Antibody substitutions against a plasmid stabilization protein

The target is a plasmid stabilization protein from Methanobacteriaceae: MNYKLFEHDKAKKFFKKHEKNKKLLLRINKEYKNILKNPFNSAYKELNSVKCPKCHRARVGNYRIIFYISERKGFIEIIDIIPRKDDYKLF

The starting antibody Fv, with heavy (HC) and light (LC) chains each numbered sequentially: VH: QITLKESGPTLVKPTQTLTLTCTFSGFSLWFDFDSDSWIRQPPGKALEWLASIQLDDKKQNNPSLKSRLTVTKDTSKNQVVLTMTNMDPVDTATYYCARFPFKFPKGKPDNVWGQGTLVTVSS VL: DIQMTQSPSSLSTSVGDRVTITCRASQGIGKIVAWYQQKPGKAPKLLIYATDSKQSGVASRFSGSGSGTDFTFTISSLQPEDVATYFCQQDYFDPLTFGQGTKLEIK

Backbone model:
Amino acid sequence: MNYKLFEHDKAKKFFKKHEKNKKLLLRINKEYKNILKNPFNSAYKELNSVKCPKCHRARVGNYRIIFYISERKGFIEIIDIIPRKDDYKLF
Amino acid sequence: QITLKESGPTLVKPTQTLTLTCTFSGFSLWFDFDSDSWIRQPPGKALEWLASIQLDDKKQNNPSLKSRLTVTKDTSKNQVVLTMTNMDPVDTATYYCARFPFKFPKGKPDNVWGQGTLVTVSS
Amino acid sequence: DIQMTQSPSSLSTSVGDRVTITCRASQGIGKIVAWYQQKPGKAPKLLIYATDSKQSGVASRFSGSGSGTDFTFTISSLQPEDVATYFCQQDYFDPLTFGQGTKLEIK
């Protein structure tokens, strides 16, 4: 089965903000592919936070991709992309 | 705005190899993983998927045609190329290239199709 | 392969009428269904993706619904320019597959 990726507004804003950094955007999109291939990989730690219950995180350099697995829809929902220094905002 | 345009021969003899090129305008292929696909439609019949390719060179071919199909991508030319060997009159169809989005919703056009090219296979 | 069975195969109705076209998948495909409009000699045009999401620039009269195996495409008030063949598509399982199409005409 092939999950499809749904990008929320915060993630879209990240791409717009970093639009001149093509190398970074390619790395983010490549990690999106890895998530779609195996969204239940144990490396994608589940976040148990009030702000994003049942969200997962994936690492790309100094950034974290925050995503939700919407199994009934067949989507992986990209909630946000944040710098590692901002992890505390998720808890 | 993204556009796709198919190019190649419109008449092919049985047993010959068909090569079709899809050229993209208004978009770079080098950092999106959209699925670039070849799809055909015999006159008056349903659409049939042939092959797909993504930026990471992940390729998929229709299993019923697998050995006849080769798909390649040249990101520097914004082109995707289909090669289909051993053409037969039953392969007469309109051939489309299409781009299926990697992620939704997009800030640019989603699911873009070329206008199609009719390829006739006859002696 | 996932079979997409469309109904009806053709439909003739009046301007202003509500049009309903259904598509059934041979197994569950989540919400990974798209709906296309195709006019003679033209490439398919995407109207609806992900079951119920409208493509940019698509008129409000077009909509979709469903989940799992049963999906519906609706034109709330048929217009003359809506004469076309409509079909569904899934790409949840490889290979991506299409419904056989519904030819829509005006009486």

All structures and binding effects here are computed predictions, not measurements.

Trial 1. What do HC F102H, LC I32S and LC Y92R do to the starting design?

Prediction: The variant ranks far lower, leaving the start as the current lead. HC F102 in CDR-H3 lies against target Y32 and L36, and LC I32 against target F75. Polar replacements may suit these hydrophobic surfaces poorly, but the new pose is uncertain.

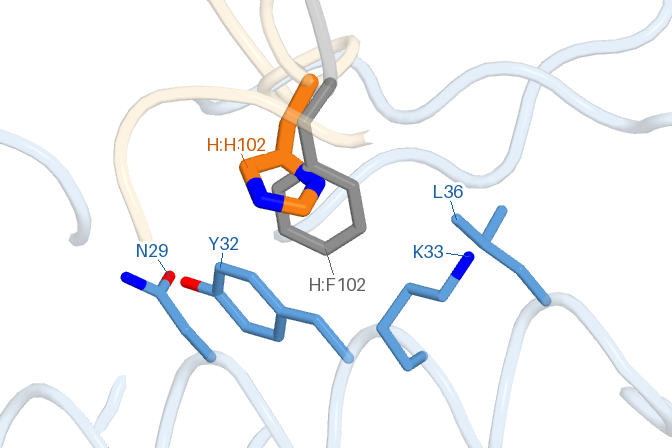
HC F102H overlaid on the lead's pose, old side chain gray and new orange, with target N29, Y32, K33 and L36 blue. Dashes in these pictures mark polar contacts in a single prediction; the description keeps to bonds found in a majority of the models.

Trial 2. How do HC F33D, LC K31D and LC Y92V fare?

Prediction: They give a much poorer predicted binder. In CDR-H1, HC F33 covers target helix residues L26, N29, K30 and K33. Aspartate probably cannot replace that broad contact, despite the nearby lysines, though the variant cannot be placed reliably.

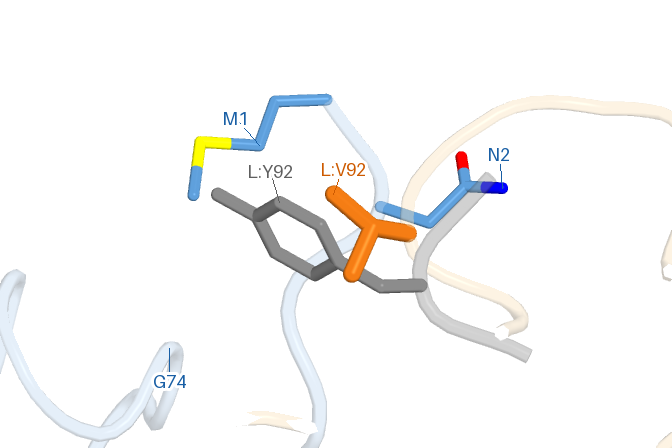
LC Y92V beside target M1, N2 and G74.

Trial 3. What about HC F33Y, D56W and F104E?

Prediction: This design ranks far lower. HC F104 in CDR-H3 rests on target K4 and forms backbone hydrogen bonds with target L5 and E7. Glutamate might unsettle this strand pairing, while the two larger side chains might crowd the helix. The new contacts are unresolved.

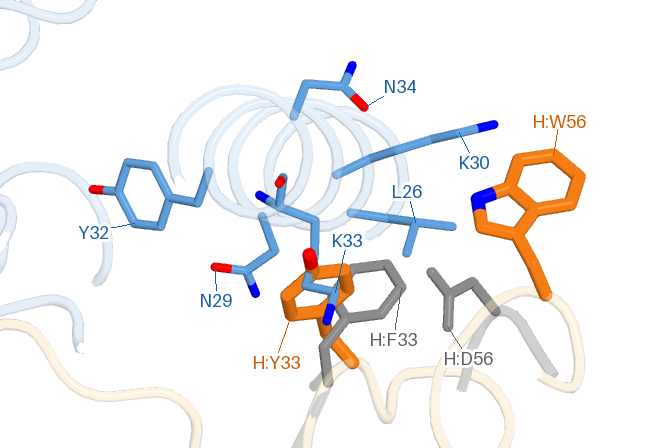
HC F33Y and D56W overlaid near target L26, N29, K30 and K33.

Trial 4. What follows from HC K103Y, HC F104W and LC Y92I?

Prediction: A much poorer predicted binder results, with no dependable pose. HC K103 in CDR-H3 makes a salt bridge to target E7 and a hydrogen bond to target N29. Tyrosine lacks the charge for that bridge, one plausible cost.

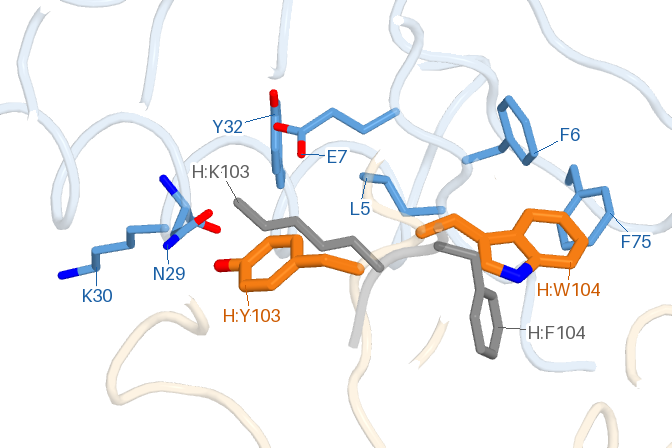
HC K103Y and F104W overlaid near target L5, F6, E7 and Y32.

Trial 5. Where do HC F31E, F33V and K58Q place the design?

Prediction: It ranks far lower. Both CDR-H1 phenylalanines touch target L26, and HC F31 also reaches target K22. Removing both rings probably strips nonpolar cover from the helix, although the resulting arrangement is unclear.

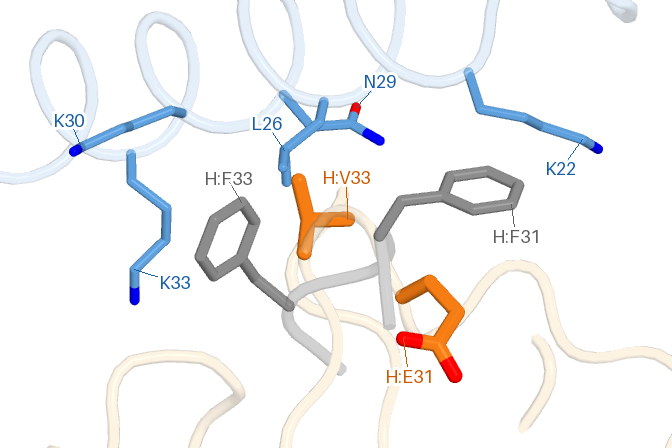
HC F31E and F33V overlaid near target K22, L26, N29 and K33.

Trial 6. What happens with HC W30S, HC F104S and LC G30I?

Prediction: The variant is a far poorer predicted binder. HC W30 has no lasting target contact, and LC G30 only grazes target R72 and K73. Suspicion therefore falls on losing the HC F104 ring beside target K4, without a trustworthy pose to confirm it.

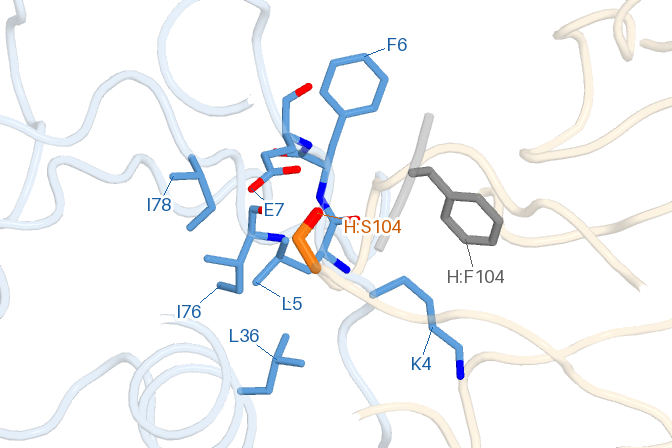
HC F104S overlaid near target K4, L5, F6 and E7.

Trial 7. How do HC K103Y, HC F104E and LC D94L compare with the current lead?

Prediction: Together they rank far lower, and their placement is uncertain. CDR-H3 loses a positive charge and gains a negative one near target E7, which may repel it. In CDR-L3, leucine's side chain cannot hydrogen-bond to target N2, the partner of LC D94.

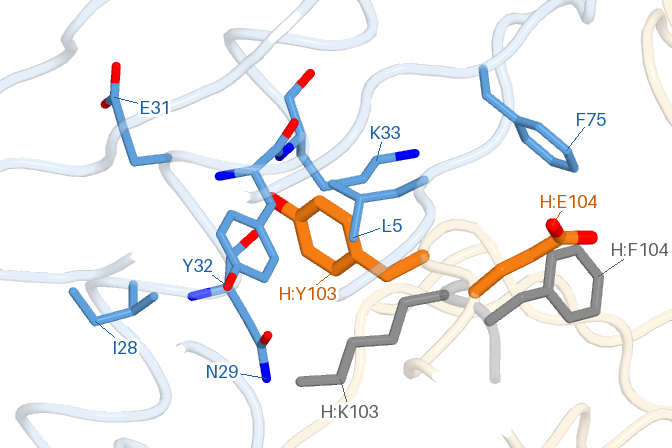
HC K103Y and F104E overlaid near target L5, N29, Y32 and F75.

Trial 8. What comes of HC W30L, HC F31L and LC D91Y?

Prediction: This is a much poorer predicted binder. Tyrosine cannot keep the salt bridge from LC D91 in CDR-L3 to target K4, and HC L31 offers target L26 less surface. With the new geometry unsettled, either could matter.

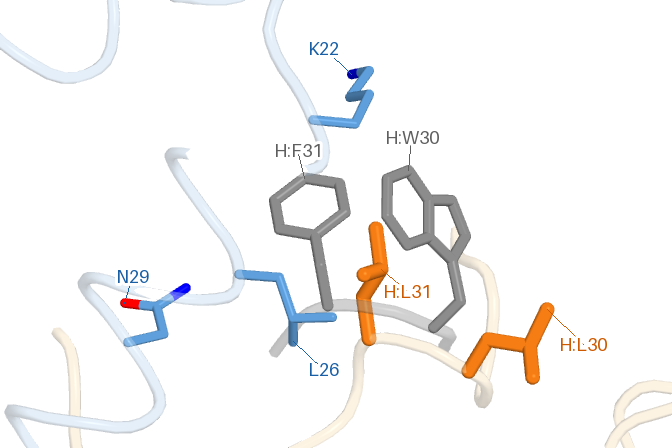
HC W30L and F31L overlaid near target K22, L26 and N29.

Trial 9. What is the effect of HC D56L, HC F104Y and LC Y92D?

Prediction: The design ranks far lower and has no reliable pose. It loses the LC Y92 ring against target M1 and N2, plus a CDR-H2 acid near target K33, while HC 104 gains a hydroxyl. These effects cannot be separated.

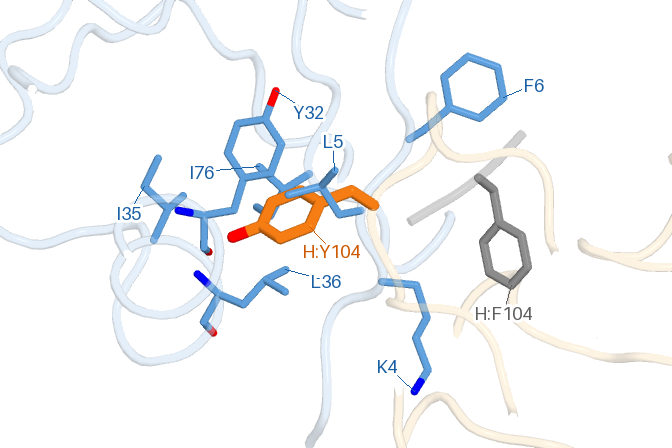
HC F104Y overlaid near target K4, L5, F6 and Y32.

Trial 10. What about HC D32T, HC F33V and LC Y92Q?

Prediction: They make a far poorer predicted binder. HC D32 hydrogen-bonds to target N29, which HC F33 also touches. Threonine and valine may fit this part of the helix less well, but the new contacts of all three substitutions remain unknown.

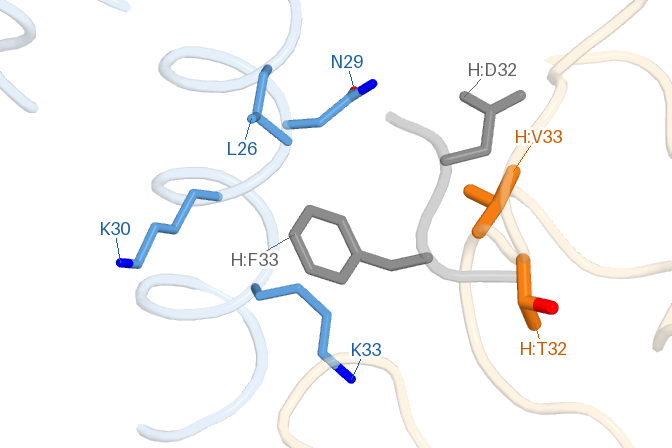
HC D32T and F33V overlaid near target L26, N29, K30 and K33.

Trial 11. How does the design fare with HC F31L, HC K103Y and LC F93M?

Prediction: It ranks far lower. The charge facing target E7 disappears, along with rings touching target L26 and M1. Every variant containing HC K103Y loses a well-defined pose, suggesting that the lysine matters, though it never changes alone.

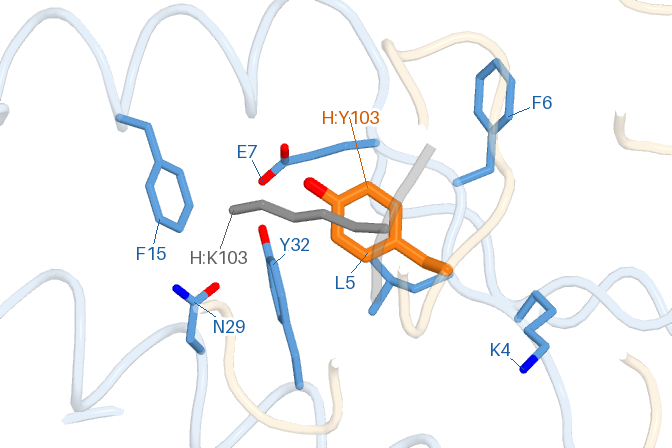
HC K103Y overlaid near target L5, E7, N29 and Y32.

Trial 12. What happens with HC K58D, LC S53K and LC Y92Q?

Prediction: The variant is a far better predicted binder and becomes the current lead. In CDR-H2, HC K58 only brushes the like-charged target K33, whereas HC D58 forms a salt bridge with it, as HC D56 now does too. LC Q92 trades the tyrosine's contacts with target M1 and N2 for a hydrogen bond to the backbone of target G74. LC 53 in CDR-L2 has no steady contact before or after. The charge reversal is a plausible cause, but is not isolated.

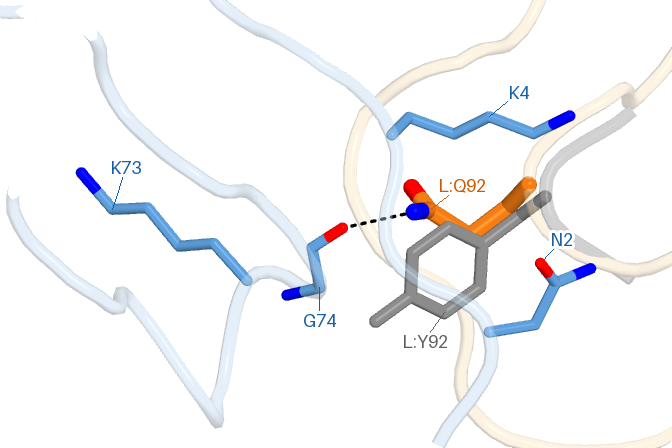
LC Y92Q near target N2, K4, K73 and G74, with the old binder overlaid on the new pose.

Trial 13. What do HC F33N, HC F104H and LC G30Y do to this lead?

Prediction: The result ranks far lower, with an uncertain pose. HC F33 lies along the target helix, and HC F104 touches target F6 in this lead. Smaller, more polar side chains probably weaken both patches.

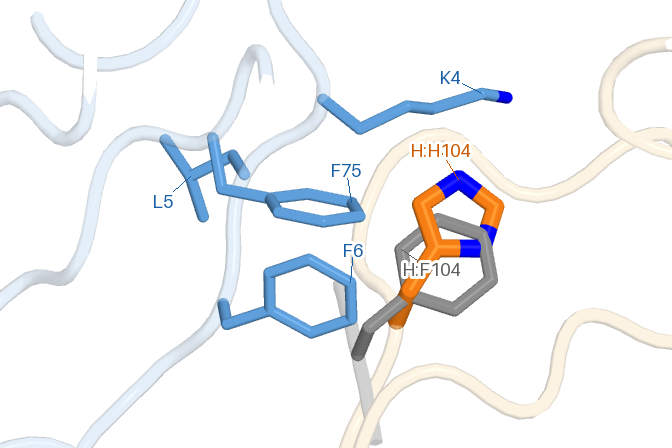
HC F104H beside target K4, L5, F6 and F75.

Trial 14. What follows from HC D56S, HC D58F and LC D94Y?

Prediction: They yield a much poorer predicted binder. Both acids pairing with target K33 are removed, and the hydrogen-bond partner of target N2 is replaced. Lost charge pairing is a likely cost, though the variant cannot be positioned with confidence.

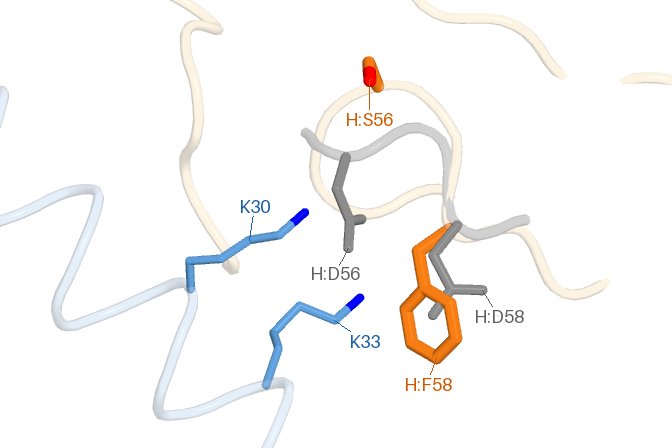
HC D56S and D58F overlaid near target K30 and K33.

Trial 15. Where do HC D58Y, F102T and F104L place the design?

Prediction: It ranks far lower. It gives up a salt bridge to target K33 and the rings against target Y32, L36 and F6. Threonine and leucine may underfill those spaces, but no clear pose emerges.

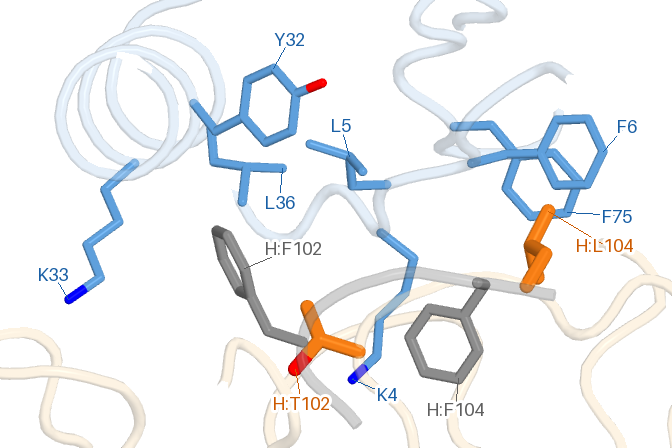
HC F102T and F104L beside target F6, Y32, K33 and L36.

Trial 16. How do HC F33Y, HC P105W and LC F93D fare?

Prediction: This combination is a far poorer predicted binder, and its contacts are unresolved. HC P105 only skims target F6, E7 and K12, but its rigid ring may shape CDR-H3. Aspartate probably suits target M1 less than LC F93 does. The hydroxyl at HC 33 cannot be judged separately.

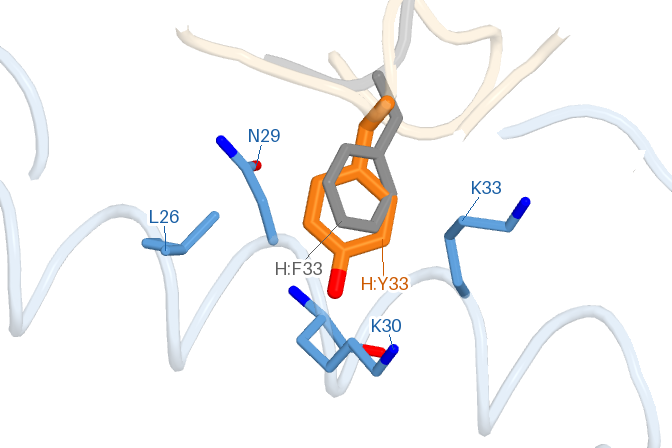
HC F33Y overlaid near target L26, N29, K30 and K33.

Trial 17. What comes of HC F104Y, LC K31E and LC I32V?

Prediction: The variant ranks higher and becomes the current lead. HC Y104 keeps the backbone pairing and contact with target F6, adding target K4 and F75. In CDR-L1, LC K31 scarcely reaches target F75, whereas LC E31 forms a salt bridge with target R72 and a backbone hydrogen bond with target K73. An acid plausibly suits this basic patch. LC V32 still touches target K4 and F75, while HC F33 loses target L26. No substitution earns sole credit, but tyrosine at HC 104, also present in trial 9, is at least tolerated here.

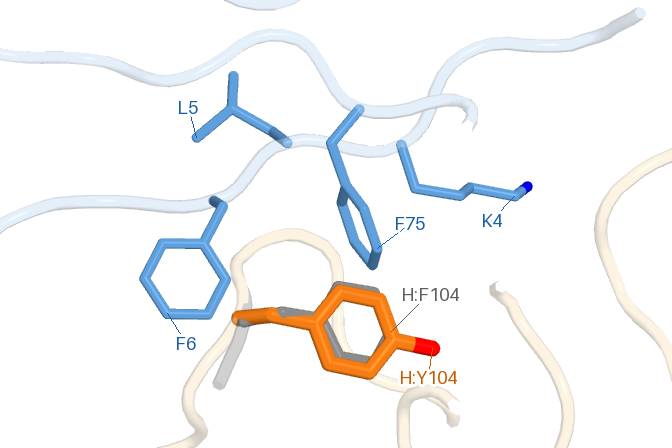
HC F104Y beside target K4, L5, F6 and F75.

Trial 18. What is the effect of HC K103H, HC P105E and LC F93V?

Prediction: The design is a much poorer predicted binder. HC H103 makes a hydrogen bond to target E7 in place of the salt bridge and loses target N29 and Y32. HC E105 brings a like charge close to target E7, probably repelling it, and LC V93 hardly reaches target M1. Elsewhere, HC D58 loses target K33 and HC F31 loses target L25. A new backbone hydrogen bond from HC F102 to target L5 apparently does not compensate.

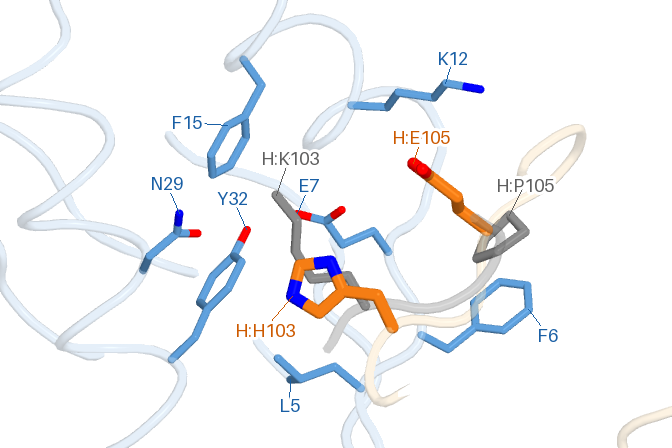
HC K103H and P105E beside target L5, E7, K12, N29 and Y32.

The best design comes from trial 17 and ranks far higher than the start. It carries HC K58D and F104Y with LC K31E, I32V, S53K and Y92Q: VH: QITLKESGPTLVKPTQTLTLTCTFSGFSLWFDFDSDSWIRQPPGKALEWLASIQLDDDKQNNPSLKSRLTVTKDTSKNQVVLTMTNMDPVDTATYYCARFPFKYPKGKPDNVWGQGTLVTVSS VL: DIQMTQSPSSLSTSVGDRVTITCRASQGIGEVVAWYQQKPGKAPKLLIYATDKKQSGVASRFSGSGSGTDFTFTISSLQPEDVATYFCQQDQFDPLTFGQGTKLEIK

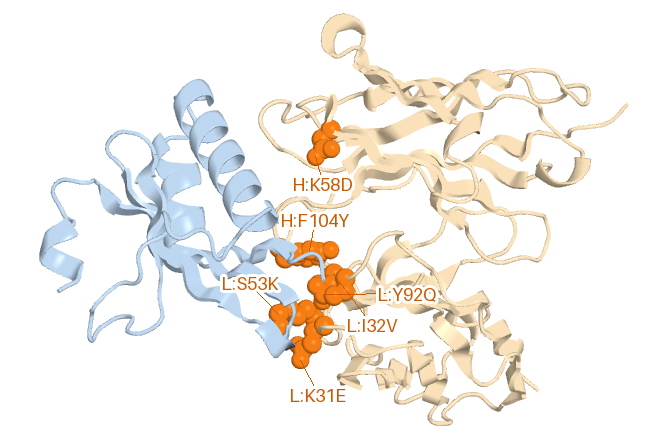
The final complex, target pale blue and binder pale orange, with side chains that differ from the start as orange spheres.

The predictions favor complementary charges: acids at HC 56 and 58 for target K33, at LC 31 for target R72 and at LC 91 for target K4, with lysine at HC 103 for target E7. They favor phenylalanines at HC 31, 33 and 102 along the target helix, and an aromatic residue at HC 104, whose backbone pairs with the target strand, followed by proline. Nonpolar LC 32 suits target F75 and LC F93 suits target M1, while LC Q92 and D94 supply hydrogen bonds around target N2 and G74. Because the substitutions come in groups, these preferences are inferences. The predictions disfavor combinations that shrink the HC rings at the interface, remove salt bridges or put an acid beside target E7.